An arginine on one strand of the target offered a long, positively charged side chain amid a largely hydrophobic surface. The target was a nuclear transport factor 2 family protein from Actinomycetes, possibly a single domain of it, and the binder was a 126-residue nanobody. All structures and binding effects described here were computed rather than measured.

Target sequence: MVSPSGEAVTEATFAEVQRVLVAYARAIDTKDWDLFTGLFDPDCAMTTALGTVNGAQALSRHMAVLHAPLDSSTHQITNIHVVEQQGGVTAHSYLDALLVRADHPRGPFFRVVGFYDDELRRAEHGMVIVNRRFTAIWREGNPAVLGAPDG

Starting nanobody: QVQLQESGGGLVMTGGSLRLSCAVSGRTSIIRVMAWFRQAPGKEREFVSGMHWETGVTYSADSVKDRFTISRDKTKNTVYLQMNSLKPEDTAVYYCAARRYYTPWFGFDEDEFDYWGQGTQVTVSS

Numbering runs sequentially along each chain, not by an antibody scheme. That arginine, the target's Arg139, formed a salt bridge with the nanobody's Glu112. Most other contacts also came from the nanobody's CDR3 loop. Its Trp105 nestled against the target's Leu66, Leu99, Phe110, Val112, Phe134 and Leu146, while its Phe106 met Ala136 and Arg139. Each variant was made from the running best and compared with it.

## Variant 1: T103I and G107P

With T103I and G107P in CDR3, predicted binding was stronger. The binder's Thr103 had rested on the target's Phe110, and isoleucine kept that contact while also reaching Pro143. Gly107 had only grazed the target's Ala49 and Leu50, whereas proline sat firmly against Ala49.

Isoleucine offers more nonpolar surface than threonine, and proline restricts a backbone that glycine leaves flexible. Either could have helped, but they were not tested apart. Both were carried forward in the new running best.

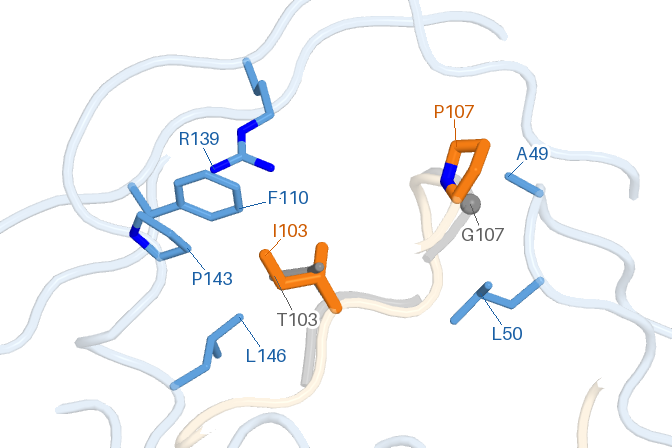
T103I and G107P near the target's Ala49, Phe110 and Pro143, with old side chains in gray, new ones in orange and target residues in blue. Throughout, dashed lines are the polar contacts of just the one model drawn; a bond that most other predictions lack is treated as absent in the text.

## Variant 2: F108D

F108D made predicted binding much weaker. The binder's Phe108, in CDR3, had packed against Leu50 in a target loop, which the aspartate scarcely reached. New contacts elsewhere, including a hydrogen bond from the binder's Arg32 to the backbone of the target's Leu146, did not compensate. A short, charged side chain was probably a poor cover for leucine.

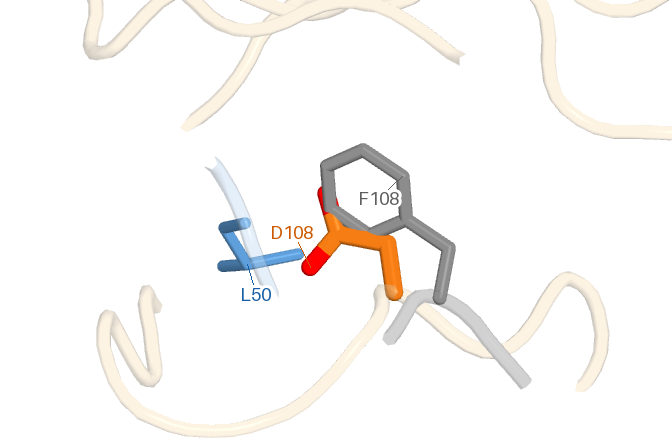
F108D beside the target's Leu50.

## Variant 3: Y59N and P104N

Combining Y59N in CDR2 with P104N in CDR3 gave far weaker predicted binding. The binder's Tyr59 had leaned on the target's Leu50. Pro104 had touched the target's Leu66 and made backbone hydrogen bonds with Thr48 and Leu50. The variant could not be placed reliably, so its contacts were unknown. Losing nonpolar surface or proline's rigidity may have been responsible.

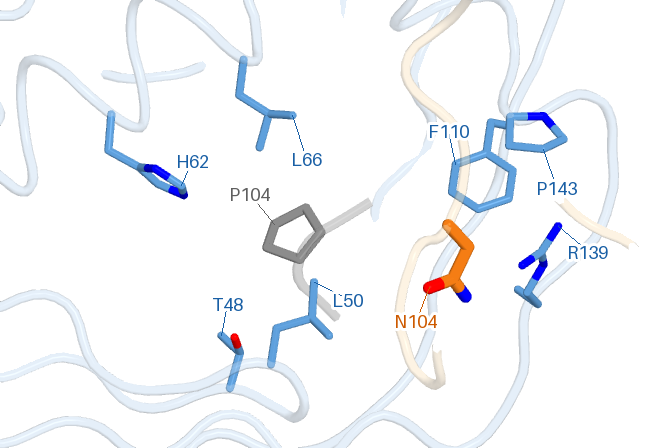
P104N, with the variant laid onto the earlier design's pose, near the target's Thr48, Leu50 and Leu66.

## Variant 4: Y59M and R100I

Y59M and R100I together left predicted binding essentially unchanged. Methionine took over the binder tyrosine's contact with the target's Leu50. In CDR3, Arg100 had sat close to the target's Arg106, one positive charge near another. Isoleucine removed that pairing but only brushed Arg106, Gly147 and Ala148.

The two substitutions may have been individually neutral or may have offset each other. Neither was kept.

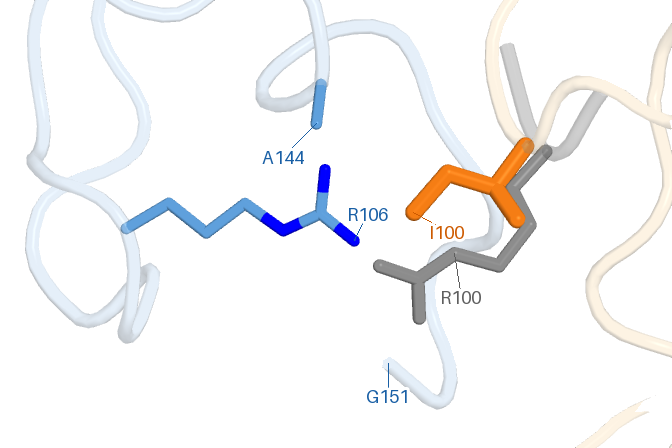
R100I near the target's Arg106, Ala144 and Gly151.

## Variant 5: R100F and F106W

Predicted binding was much weaker with R100F and F106W. Phenylalanine at binder position 100 ended the like-charge pairing with the target's Arg106 but made only glancing contacts with Leu146, Gly147 and Ala148. The binder's Phe106 had lain on the target's Val112, Ala136 and Arg139, and tryptophan traded Val112 for Ile137 and Trp138.

Nearby, the binder's Pro104 lost its hydrogen bond to Thr48, and Trp105 lost Leu66 and Leu99. The larger ring may have displaced the loop, though this pair could not establish that.

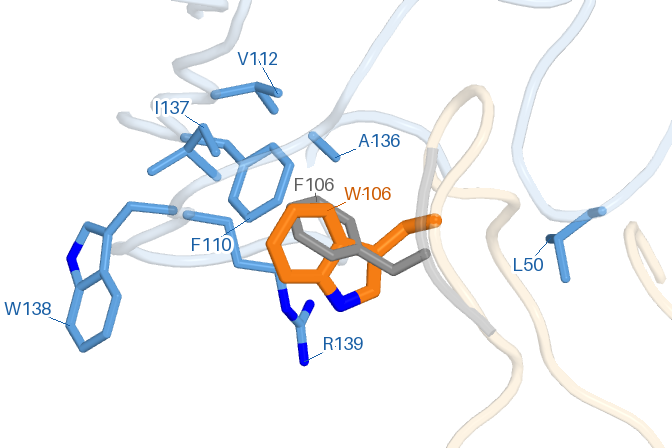
F106W among the target's Val112, Ala136, Ile137, Trp138 and Arg139.

## Variant 6: Y101Q

The CDR3 substitution Y101Q weakened predicted binding. The binder's tyrosine and the glutamine replacing it both packed against the target's Pro143 and Ala144, so the contacts did not explain the difference. A polar amide may simply have suited these nonpolar residues less well.

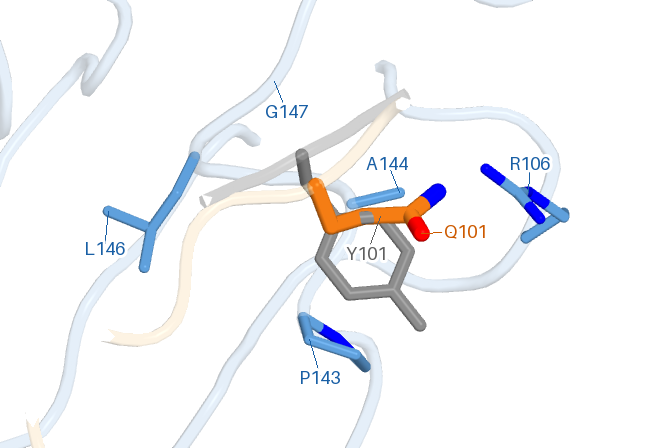
Y101Q beside the target's Pro143 and Ala144.

## Variant 7: Y59R, R100Y and I103T

A variant carrying Y59R, R100Y and I103T had far weaker predicted binding. It put a charge where the binder's Tyr59 had met the target's Leu50, replaced the arginine near the target's Arg106, and reversed the isoleucine substitution that had reached Pro143. No trustworthy pose emerged, and the loss could not be assigned to any one change.

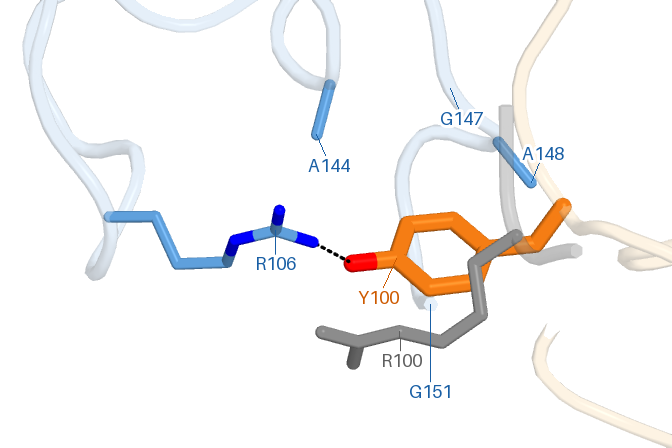
R100Y near the target's Arg106, Gly147 and Ala148.

## Variant 8: P104M and F108T

P104M with F108T also left predicted binding much weaker. The binder gave up both the proline that had touched the target's Leu66 and the aromatic ring on Leu50, and its position on the target became uncertain. Methionine is hydrophobic but cannot constrain a backbone as proline does, and threonine offers much less surface than phenylalanine. Either shortcoming might have mattered.

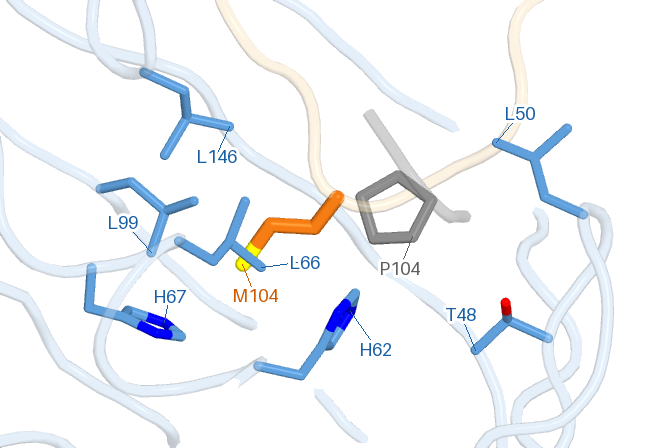
P104M, with the variant laid onto the earlier design's pose, near the target's Thr48, Leu50 and Leu66.

## Variant 9: R32L, F106T and F108V

R32L, F106T and F108V together weakened predicted binding greatly. The binder's Arg32, in CDR1, had touched the target's Ala148. Phe106 had covered the strand surface around Ala136, and Phe108 had covered Leu50. There was no dependable model of the new interface, but shrinking two aromatic side chains at once plausibly removed too much packing.

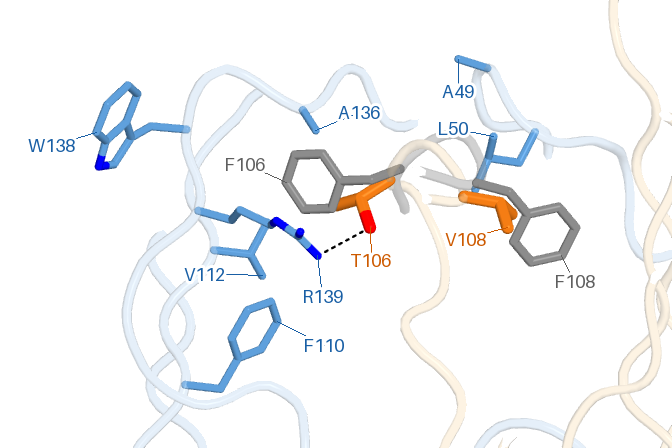
F106T and F108V near the target's Leu50, Val112, Ala136 and Arg139.

## Variant 10: Y101H

With Y101H alone, predicted binding was weaker. Histidine retained the tyrosine's contacts with the target's Pro143 and Ala144, and the binder's Thr55 and Tyr102 even gained contacts with Val65 and Leu66, respectively. Again the contacts gave no explanation. Taken with the glutamine result, this suggested that position 101 preferred a less polar side chain.

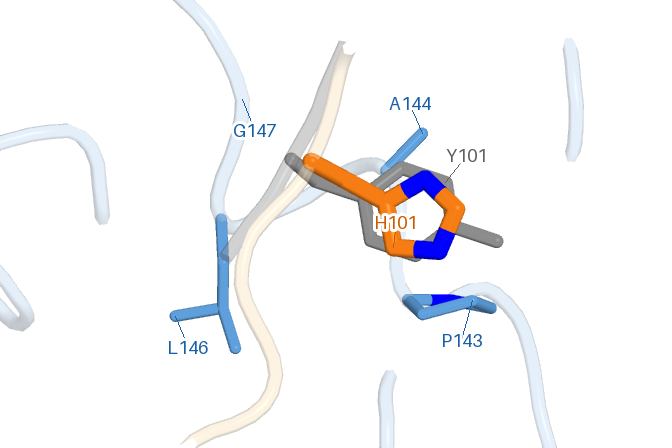
Y101H beside the target's Pro143 and Ala144.

## Variant 11: R32W and F106W

Pairing R32W with F106W produced much weaker predicted binding. At binder position 32, tryptophan kept arginine's contact with the target's Ala148 and added Val65 and Gly147. At position 106, it again exchanged Val112 for Ile137 and Trp138.

As in variant 5, the binder's Pro104 lost its hydrogen bond to Thr48, and Trp105 came away from Leu66 and Leu99. The repeated pattern pointed toward the shared substitution, F106W.

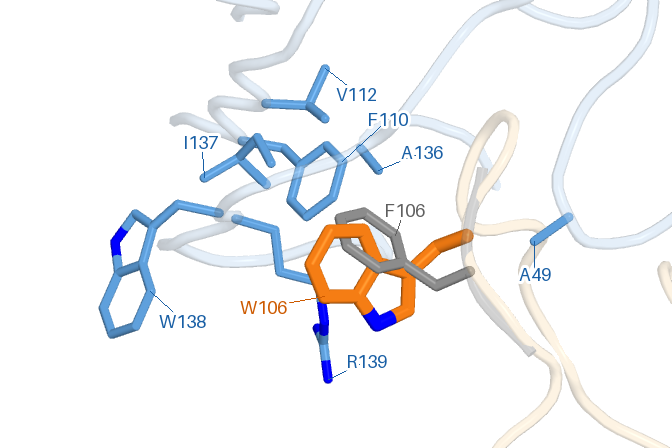
F106W against the target's Val112, Ala136, Ile137, Trp138 and Arg139.

## Variant 12: I103H and F106E

Predicted binding became far weaker with I103H and F106E. The binder's Ile103 had packed against the target's Phe110 and Pro143, and Phe106 against Val112, Ala136 and Arg139. Glutamate might in principle pair with that arginine, but no credible pose was found. Putting polar groups at two hydrophobic contacts was a likely cause.

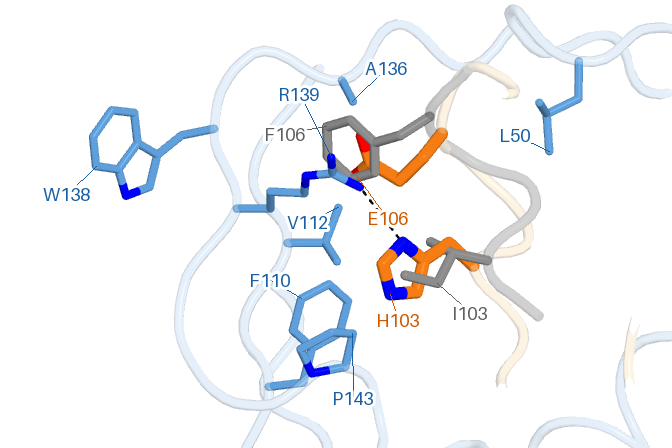
I103H and F106E near the target's Phe110, Val112, Arg139 and Pro143.

## Variant 13: E112D

E112D, in CDR3, strengthened predicted binding. The binder's aspartate preserved the salt bridge that glutamate had made with the target's Arg139, and the binder's Phe106 gained a contact with Trp138. Aspartate carries the same charge on a side chain one carbon shorter, which may have held the bridge with less flexibility or let the loop settle closer. This variant became the running best.

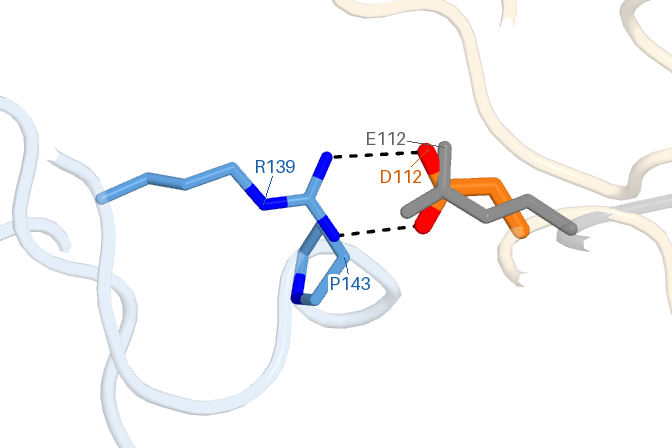
E112D with the target's Arg139 and Pro143.

## Variant 14: R32I, R100E and Y101M

With R32I, R100E and Y101M, predicted binding was stronger. Where the binder's Arg100 had faced a like charge, Glu100 formed a salt bridge and a backbone hydrogen bond with the target's Arg106. Met101 kept Pro143 but not Ala144, and Ile32 gave up Ala148 without finding a lasting partner.

The pose shifted too. The binder's His52, Val57 and Tyr102 all gained contact with the target's Pro149, while Ile103 left Phe110 and Pro104 lost its hydrogen bonds to Thr48 and Leu50. Turning repulsion into attraction was an appealing explanation, but no variant isolated it. All three substitutions entered the running best.

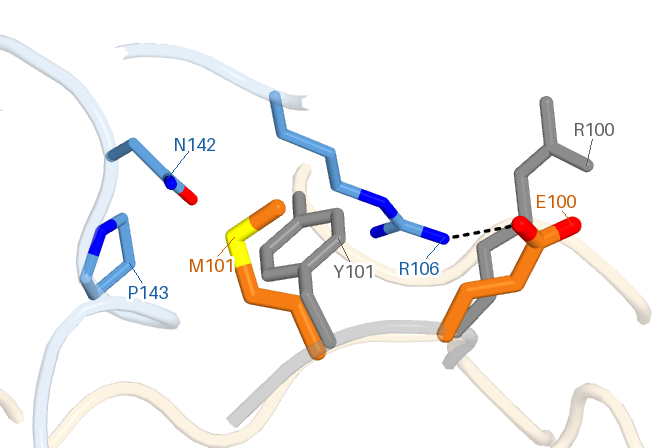
R100E and Y101M, with the old binder laid onto the new pose, near the target's Arg106, Asn142 and Pro143.

## Variant 15: V57F

The CDR2 substitution V57F made predicted binding far weaker. The binder's Val57 had rested on the target's Pro149, but phenylalanine met His62 instead. The binder's Tyr102 also picked up Leu66. The ring was perhaps too bulky to preserve the fit against Pro149.

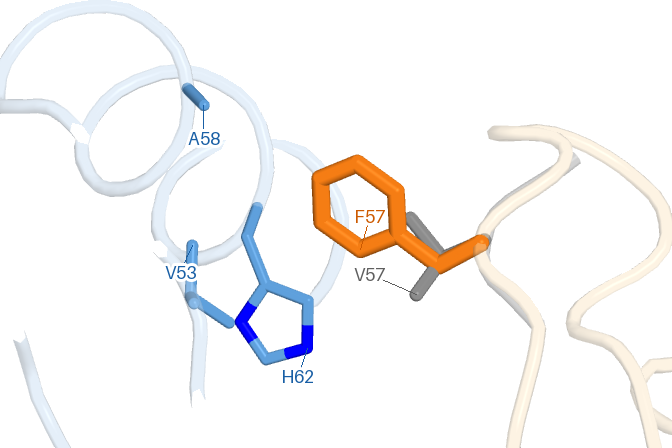
V57F, with the old binder laid onto the new pose, near the target's Val53, Ala58 and His62.

## Variant 16: F106W

On its own, F106W gave much weaker predicted binding. Tryptophan kept the binder phenylalanine's contacts with the target's Ala136, Trp138 and Arg139, but exchanged Val112 for Ile137. The binder's Val57 also lost Pro149. All three variants with this tryptophan lost the Val112 contact and others beyond it, suggesting that the larger ring could not be seated without disturbing the interface.

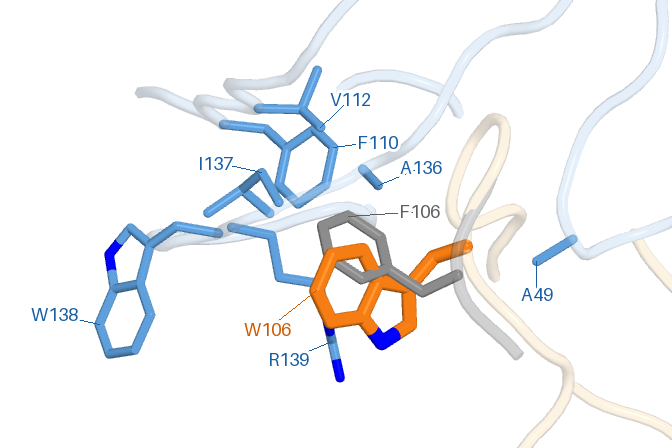
F106W beside the target's Val112, Ala136, Ile137, Trp138 and Arg139.

## Variant 17: E100Y, I103F and P107I

E100Y, I103F and P107I left predicted binding far weaker. They removed the binder's salt bridge to the target's Arg106, enlarged the side chain lying against Arg139 and Pro143, and replaced the proline on Ala49. The resulting pose was too uncertain to interpret, so lost charge pairing, crowding and a looser loop all remained possible causes.

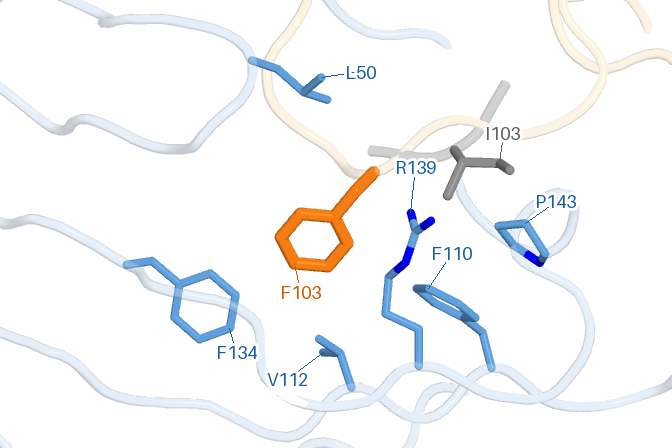
I103F near the target's Phe110, Arg139 and Pro143.

## What the target wanted

Variant 14 was the best design overall, carrying R32I, R100E, Y101M, T103I, G107P and E112D. Its interface was modelled with confidence, and its predicted binding was much stronger than the starting nanobody's.

Final nanobody: QVQLQESGGGLVMTGGSLRLSCAVSGRTSIIIVMAWFRQAPGKEREFVSGMHWETGVTYSADSVKDRFTISRDKTKNTVYLQMNSLKPEDTAVYYCAAREMYIPWFPFDEDDFDYWGQGTQVTVSS

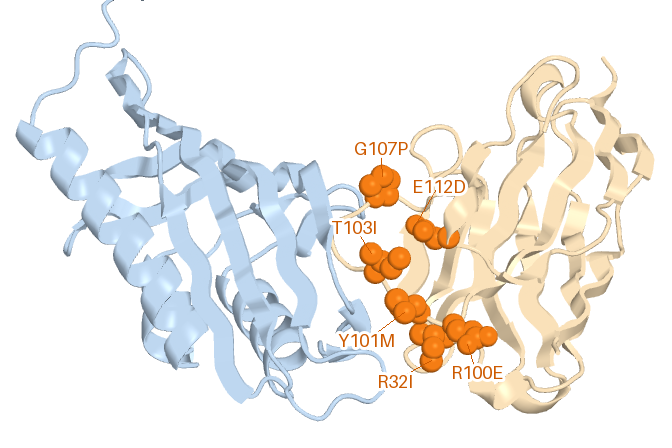
The final complex, with the target in pale blue, the binder in pale orange and side chains that differ from the start as orange spheres.

The predictions favored a closely fitted, hydrophobic CDR3. The binder's Trp105, never substituted, lay at its center, with Phe106 on the target's strand surface and Phe108 on Leu50. Ile103, Pro104 and Pro107 completed the packing, although their roles were tested only in combinations. Position 101, against the target's Pro143, appeared to suit tyrosine or methionine, and a compact valine suited position 57 against Pro149.

Around this core, the predictions favored acidic partners for the target's arginines: Asp112 for Arg139 and, with less direct evidence, Glu100 for Arg106. They argued against glutamine or histidine at binder position 101, aspartate at 108, and extra bulk in the form of phenylalanine at 57 or tryptophan at 106.